# Antibody recognition of a WGR domain-containing protein

The target is a WGR domain-containing protein from Anaerolineaceae.

Target sequence (residues unprefixed): MHLPGERLCYNLSMLMIKFVPEQKMARFYEVHVQSTLLDSHAVVCTWGSIKNGYHRVRMIKTQSIDEAEKIAKRIIQKKTKKGYAEMGP

Starting antibody Fv (heavy chain H:, light chain L:, each numbered sequentially): VH: QVQLQQSGAELVRPGASVTLSCKASGYNITRGLMHWVKQTPVHGLEWIGTIIPIDDFTAYNQKFKGKAILTAGKSSSTAYMELRSLTSEDSAVYYCTGVTPYSVYWGQGTLVTVSA VL: DVVMTQTPLSLPVSLGDQASISCRSSQSVQSSYGNSYLHWYLQKPGQSPNLLIYKASNRASGVPDRFSGSGSGTDFTLKISRVEAEDLGVYFCSQSLGIIRTFGGGTKLEIK

The predicted pose of the binder on its target:
Amino acid sequence: MHLPGERLCYNLSMLMIKFVPEQKMARFYEVHVQSTLLDSHAVVCTWGSIKNGYHRVRMIKTQSIDEAEKIAKRIIQKKTKKGYAEMGP
Amino acid sequence: QVQLQQSGAELVRPGASVTLSCKASGYNITRGLMHWVKQTPVHGLEWIGTIIPIDDFTAYNQKFKGKAILTAGKSSSTAYMELRSLTSEDSAVYYCTGVTPYSVYWGQGTLVTVSA
Amino acid sequence: DVVMTQTPLSLPVSLGDQASISCRSSQSVQSSYGNSYLHWYLQKPGQSPNLLIYKASNRASGVPDRFSGSGSGTDFTLKISRVEAEDLGVYFCSQSLGIIRTFGGGTKLEIK
Repeated sequence: MHLPGERLCYNLSMLMIKFVPEQKMARFYEVHVQSTLLDSHAVVCTWGSIKNGYHRVRMIKTQSIDEAEKIAKRIIQKKTKKGYAEMGP
Repeated sequence: QVQLQQSGAELVRPGASVTLSCKASGYNITRGLMHWVKQTPVHGLEWIGTIIPIDDFTAYNQKFKGKAILTAGKSSSTAYMELRSLTSEDSAVYYCTGVTPYSVYWGQGTLVTVSA
Repeated sequence: DVVMTQTPLSLPVSLGDQASISCRSSQSVQSSYGNSYLHWYLQKPGQSPNLLIYKASNRASGVPDRFSGSGSGTDFTLKISRVEAEDLGVYFCSQSLGIIRTFGGGTKLEIK
């Protein structure tokens, strides 16, 4: 979601995948930190089943880039404990 | 130890099809992604497509749509790529590359030669 | 798609020389943690590509410390401090930000 009157600056993203053999499913979770030139910052999370193409999006608006990065790190840590992992090269 | 063992070299005629295989040992391919890569002197390494064997999701480089078809045998831990309607432009070395959490593996490559 | 551009295409050297190879991506390959999903491979003659450097600057297991990677965002460099005969071959950068992989065109490191 773009804020009115602001220009988006794409800064950072991370994609994680979880393989769920019992459901014959691969799930993804993507986190990126989004900033605008007008000092608007957010953490954008996108997740779902890879095969379906269906996904959900959540945006967490923050007051600073530092806050956004801290939130992103916490989300990544939580998802890693649930079996999501970044893929190898 | 993880290995990706690819099928042997192919000498094929224009217009034919060929299916290449990539067998994983040391892990089952349902725990990762499998990419296929074409190598020629002119174009270097080109990503052909990806299969996620656990749910048969595929994504293709637009250049190779209709040329390549990716499938997988989950119980045999083997990925397959069919190359259709072969021309001399399809002569190349083809690699499978398996990607798991934090790791990457490459097969040894399969030479395909398309000759009249 | 993320386009990867390598320079130079050919890099003739004498053994013991320093070597430097550049890779530029058409868009940032940097993650939320600041890690860059930019990797370097060496393909020696007759072999498949072998991982040298992952996430811009981390040496893969068994890779000598004469190999170093640097850069962030869109501009990346691989350096070899003292080229040895076993270092000859073709170097590729690649990106893995998403599921799709794209590769640089390659740099052939060869003896003058």

All structures and binding effects described here are inferred by computation rather than measured.

## Trial 1: H:T100D

In CDR-H3, H:T100 forms a backbone-to-backbone hydrogen bond with target G88. Introducing H:T100D lowers predicted affinity, so the starting antibody remains the working design. The bond disappears, and H:L33 and H:I54 lose contact with F19. Aspartate may disturb how the loop sits.

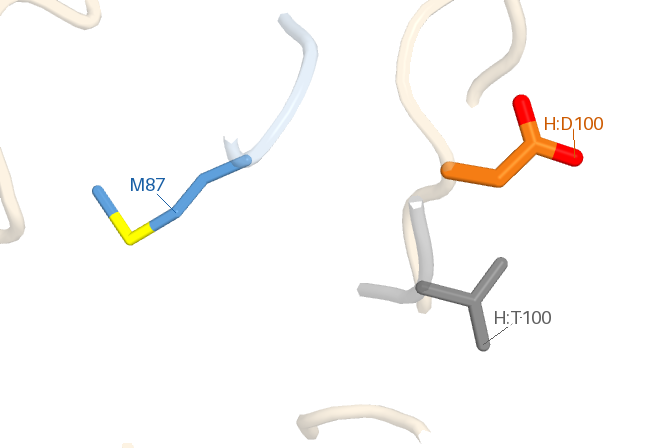
H:T100D near M87, with the old side chain gray, the new one orange and the target blue. These views use one predicted model apiece and draw its polar contacts as dashes; the description keeps to bonds found in a majority of the models.

## Trial 2: H:I54V and H:F57W

In CDR-H2, H:I54 touches F19, P21 and K24–A26, while H:F57 rests against I50 and K51. The H:I54V, H:F57W variant gains predicted affinity and becomes the working design. Valine gives up only F19, and tryptophan keeps both partners. Either the smaller aliphatic group or the broader ring may fit better.

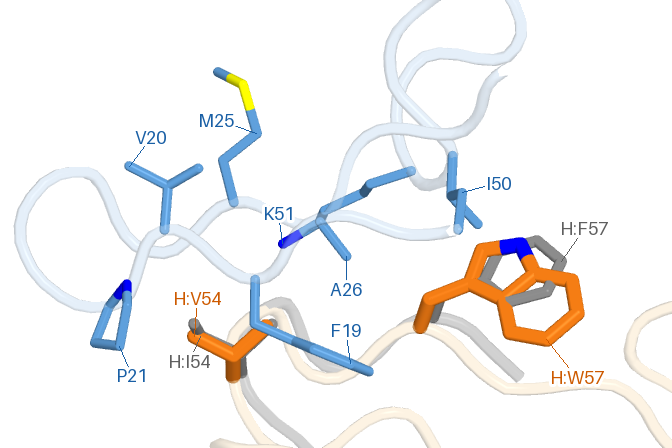
H:I54V and H:F57W with F19, P21, M25, A26, I50 and K51.

## Trial 3: H:T100D

H:T100D again replaces the threonine bonded to G88, now in the updated antibody. If tested, it is expected to fall far behind the working design. Aspartate finds no lasting partner, and both flanking residues lose M87. A carboxylate is probably costly beside this nonpolar patch.

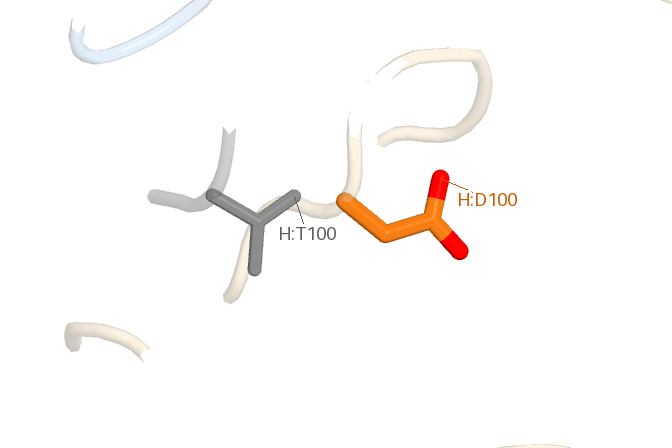
H:T100D, with no target residue close enough to draw.

## Trial 4: H:Y102L

H:Y102L replaces a CDR-H3 tyrosine that touches A85 and E86 and bonds to the E86 backbone. Against the working design, predicted binding is about equivalent, and the change is not kept. Leucine makes no persistent contact, suggesting that the tyrosine's interactions contribute little.

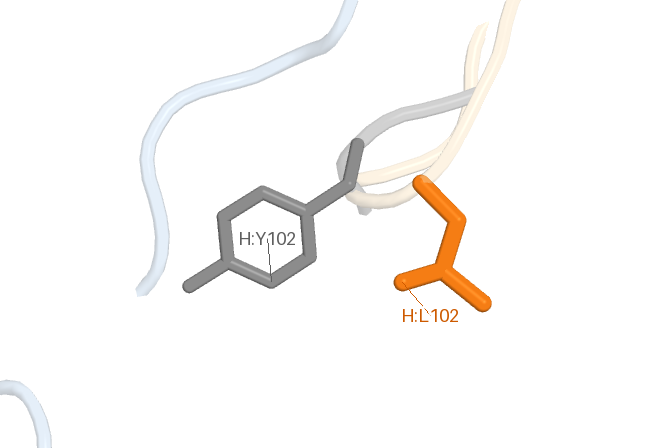
H:Y102L, with the old binder overlaid on the new pose and no target residue close enough to draw.

## Trial 5: H:P101V and L:R101Y

H:P101 lies against A85 and M87, while L:R101 in CDR-L3 hydrogen-bonds to the G88 and P89 backbone. Upon H:P101V and L:R101Y, the complex is predicted to form far less readily. Valine loses M87, and tyrosine retains only P89. Lost proline rigidity, lost arginine bonding or both could be responsible.

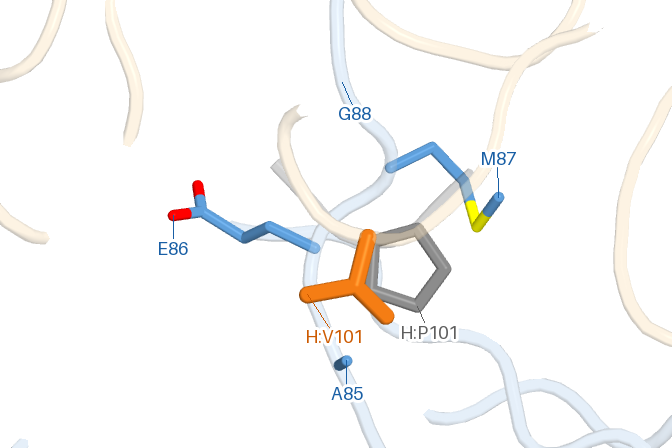
H:P101V beside A85, E86, M87 and G88.

## Trial 6: H:L33F and L:R101G

H:L33 in CDR-H1 contacts F19 and M87, and L:R101 holds G88 and P89. With H:L33F and L:R101G in place, the antibody is expected to bind worse. Phenylalanine additionally reaches I17, but glycine holds nothing. The missing arginine bonds are a plausible cause, though neither change is isolated.

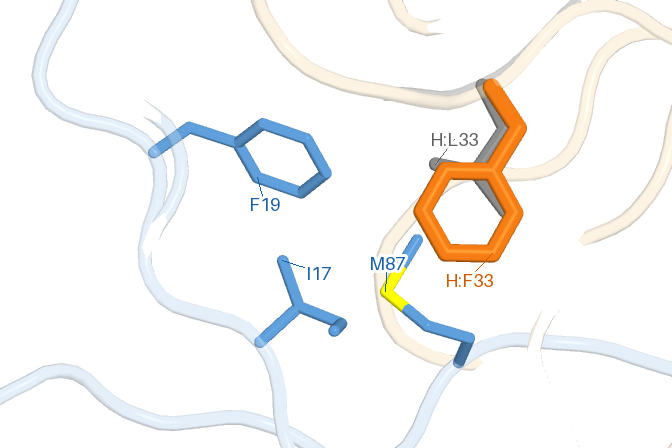
H:L33F with I17, F19 and M87.

## Trial 7: L:I99W

In CDR-L3, L:I99 meets the hydrophobic I17 and I50. Introducing L:I99W lowers predicted affinity. Tryptophan exchanges I17 for L15, while L:S96 loses P89 and L:R101 loses its G88 bond. The bulky ring seems to displace its loop.

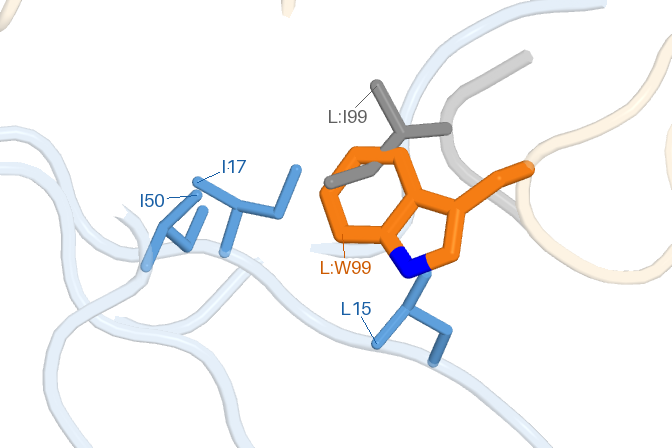
L:I99W among L15, I17 and I50.

## Trial 8: L:S31Y and L:Y37E

In CDR-L1, L:S31 grazes L12 and S13, and L:Y37 hydrogen-bonds to E86. The L:S31Y, L:Y37E variant shows roughly unchanged predicted affinity and is set aside. The new tyrosine contacts S13 and M14 and bonds to the L15 backbone, while glutamate puts negative charge near E86. Attraction and repulsion may cancel.

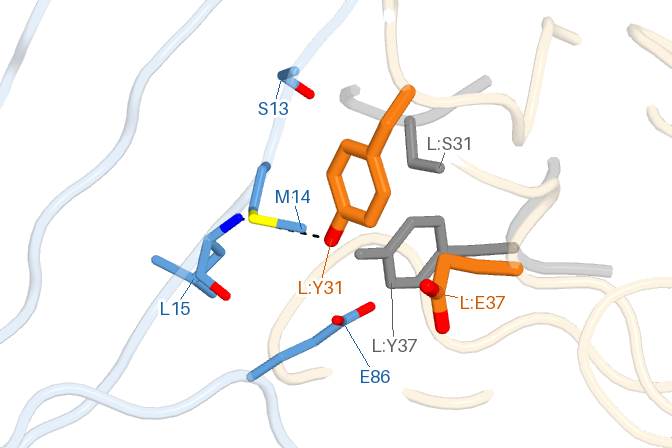
L:S31Y and L:Y37E with S13, M14, L15 and E86.

## Trial 9: L:Y33L and L:Y37L

L:Y33L and L:Y37L replace two CDR-L1 tyrosines, the first touching M14, K73 and I76, the second bonded to E86. If tested, the pair is expected to come out ahead of the working design, and both are carried forward. L:L33 keeps its partners, L:L37 only brushes E86, and L:S32 gains hydrogen bonds to the L12 and S13 backbone. Smaller side chains may let the loop settle against this strand.

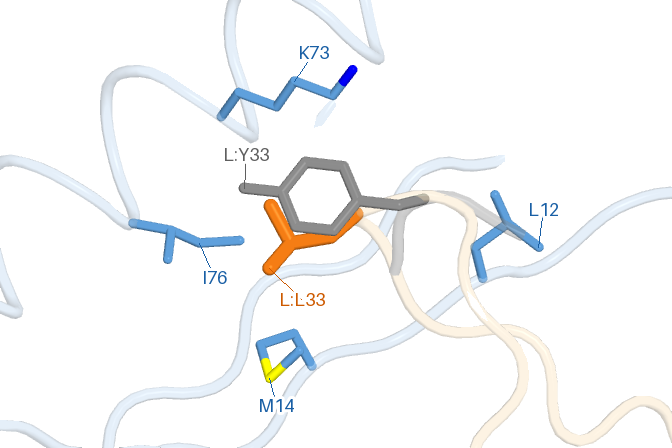
L:Y33L with L12, M14, K73 and I76.

## Trial 10: H:Y102I and L:S96D

H:Y102I alters the contact with A85 and E86, and L:S96D replaces a CDR-L3 serine lying against P89. Compared with the working design, predicted binding is far weaker. Isoleucine merely skims G88 and P89, and aspartate has no stable contact. Since leucine is tolerated at H:102, the likely causes are isoleucine's β-branching or the added charge near P89.

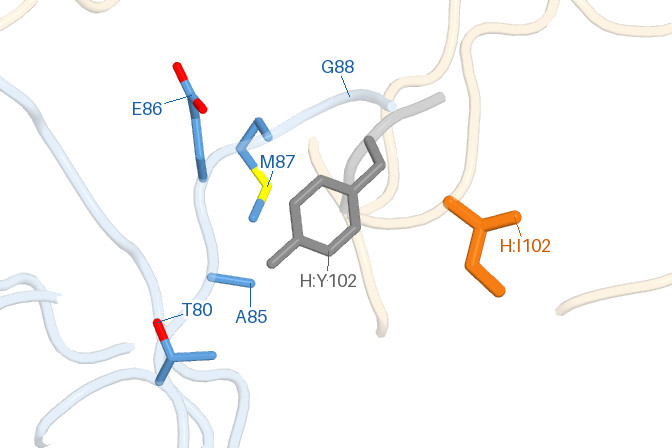
H:Y102I with T80 and A85–G88.

## Trial 11: L:L97I

L:L97 in CDR-L3 scarcely reaches S13 and L15. Upon L:L97I, the complex is predicted to form about as readily, and leucine stays. Isoleucine only grazes S13, so this position is probably too peripheral for the difference in shape to matter.

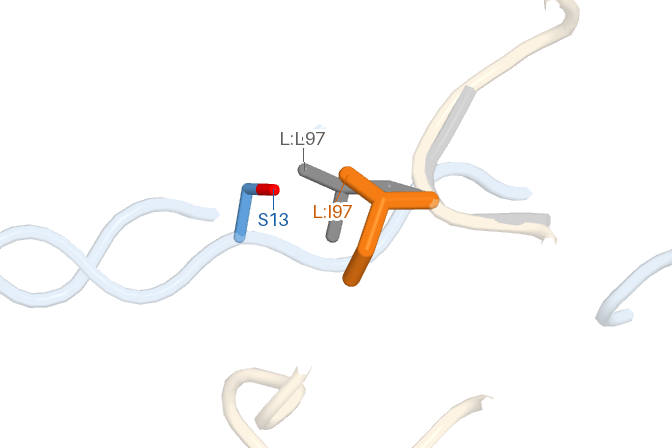
L:L97I near S13.

## Trial 12: H:T100V and H:Y102L

H:T100 and H:Y102 form backbone hydrogen bonds with G88 and E86, respectively. With H:T100V and H:Y102L in place, expected binding is about the same, and neither is adopted. Both bonds survive. Valine resembles threonine in shape, suggesting that the hydroxyl at H:100 is dispensable.

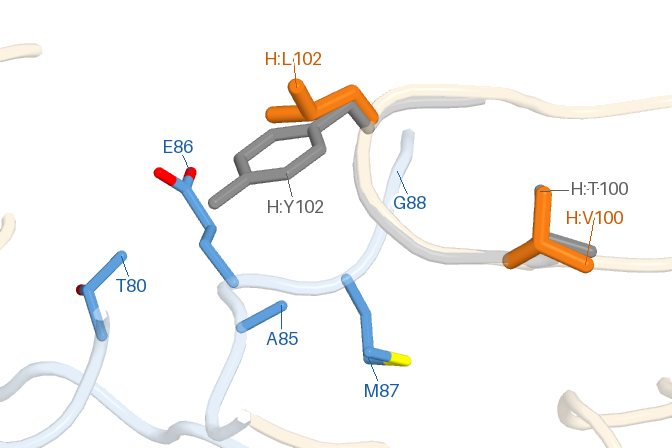
H:Y102L and H:T100V with T80 and A85–G88.

## Trial 13: H:W57F

H:W57 now contacts only I50. Introducing the reversion H:W57F roughly preserves predicted affinity, and tryptophan stays. Phenylalanine touches I50 and K51, so either ring appears adequate. This points to H:I54V as the likelier source of the gain in trial 2, although the light chain has since changed.

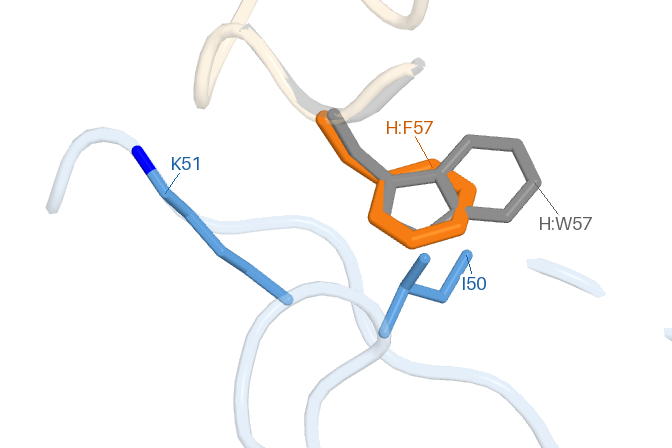
H:W57F beside I50 and K51.

## Trial 14: L:S31N and L:I99R

L:S31 lightly touches L12–M14, and L:I99 now rests on L15. The L:S31N, L:I99R variant is about level in predicted affinity and is not retained. Asparagine contacts M14 and hydrogen-bonds to E86, while arginine lies against L15 and I50. A charge in those nonpolar surroundings could offset the new bond.

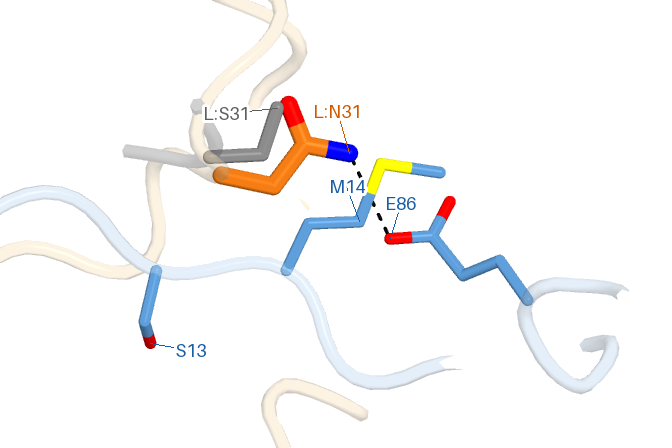
L:S31N with S13, M14 and E86.

## Trial 15: L:S31N

L:S31N alone replaces the serine at the edge of L12–M14. If tested, it is expected to come out ahead of the working design, and it is adopted. Asparagine again links M14 and E86, apparently outweighing the loss of the L:K55 salt bridge and the H:Y102 backbone bond to E86. By comparison, L:I99R probably cancels this benefit in trial 14.

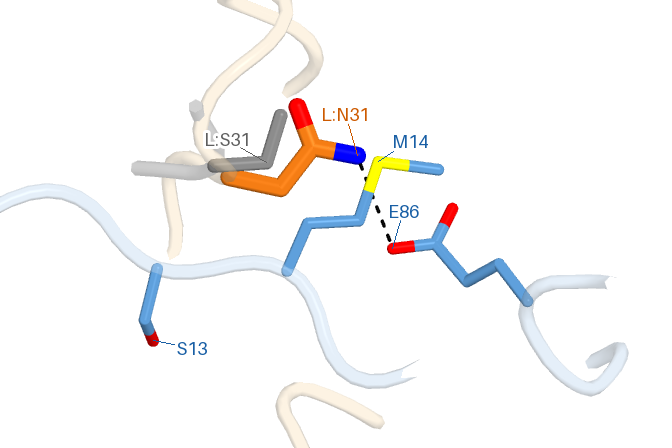
L:S31N beside S13, M14 and E86.

## Trial 16: H:V99D and L:S32W

H:V99D replaces a CDR-H3 valine touching M87 and G88. L:S32W replaces a serine bonded to the backbone of L12, S13, M14 and V31. Against the working design, predicted binding is weaker. Aspartate loses M87, and tryptophan reaches V33, E69, A72 and I76 but forfeits the serine's bonds. The added surface seemingly cannot repay the combined losses.

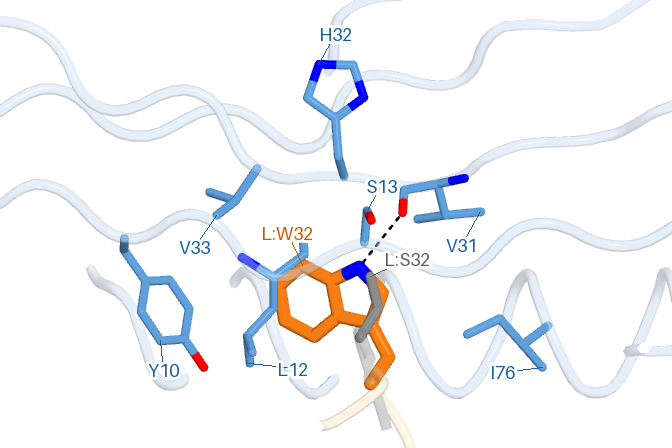
L:S32W with L12, S13, V31, V33 and I76.

## Trial 17: H:S103D

H:S103 in CDR-H3 only brushes G88. Upon H:S103D, the complex is predicted to form about as readily, and serine stays. Aspartate makes no lasting target contact, so its charge can presumably remain solvated.

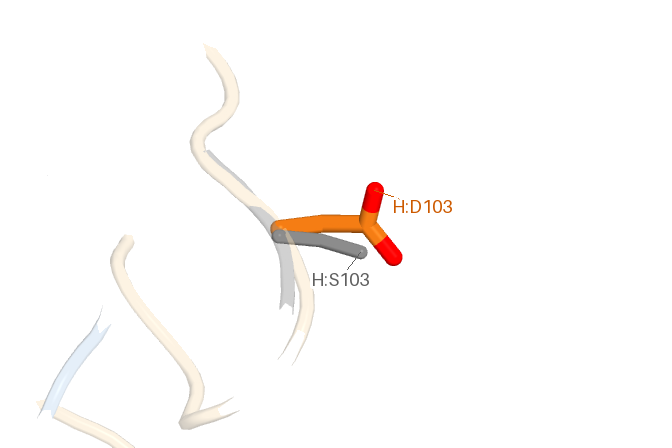
H:S103D, with no target residue close enough to draw.

## Trial 18: L:S32R and L:R101I

L:S32 bonds to the L12–M14 and V31 backbone, and L:R101 to that of G88 and P89. With L:S32R and L:R101I in place, the antibody is expected to bind worse. The new arginine keeps the S13 backbone pairing and forms a salt bridge with E69, but the serine's other bonds vanish and isoleucine disengages. Lost hydrogen bonds at either site could explain the decline.

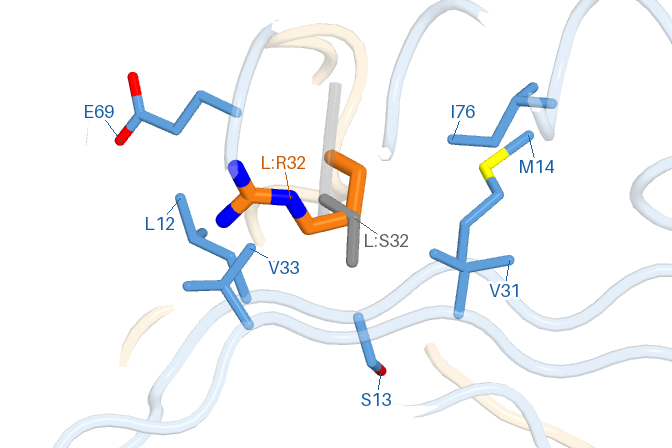
L:S32R with L12–M14, V31, V33, E69 and I76.

## The final design and what the target favors

The best design comes from trial 15. It carries H:I54V, H:F57W, L:S31N, L:Y33L and L:Y37L, has a confidently modelled interface, and is predicted to bind far better than the starting antibody.

Final sequence: VH: QVQLQQSGAELVRPGASVTLSCKASGYNITRGLMHWVKQTPVHGLEWIGTIIPVDDWTAYNQKFKGKAILTAGKSSSTAYMELRSLTSEDSAVYYCTGVTPYSVYWGQGTLVTVSA VL: DVVMTQTPLSLPVSLGDQASISCRSSQSVQNSLGNSLLHWYLQKPGQSPNLLIYKASNRASGVPDRFSGSGSGTDFTLKISRVEAEDLGVYFCSQSLGIIRTFGGGTKLEIK

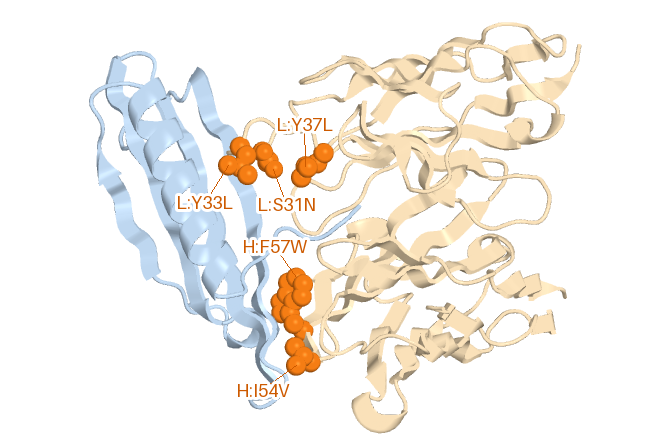
The final complex, with the target pale blue, the binder pale orange and side chains that differ from the start as orange spheres.

Along the L12–M14 strand, the predictions favor compact polar residues: serine at L:32 for backbone bonding and asparagine at L:31 to reach E86. Leucines at L:33 and L:37 are favored as a pair over tyrosines. Near P21 and I50, valine at H:54 works with either phenylalanine or tryptophan at H:57, and isoleucine at L:99 is preferred to tryptophan or arginine.

Around M87–P89, the predictions favor valine at H:99, threonine or valine at H:100, proline at H:101 and arginine at L:101. Every variant lacking that arginine fares worse, although each carries a second change. Aspartate is best avoided at H:100 and, on evidence from paired changes, at H:99 and L:96, while the peripheral H:103 tolerates it.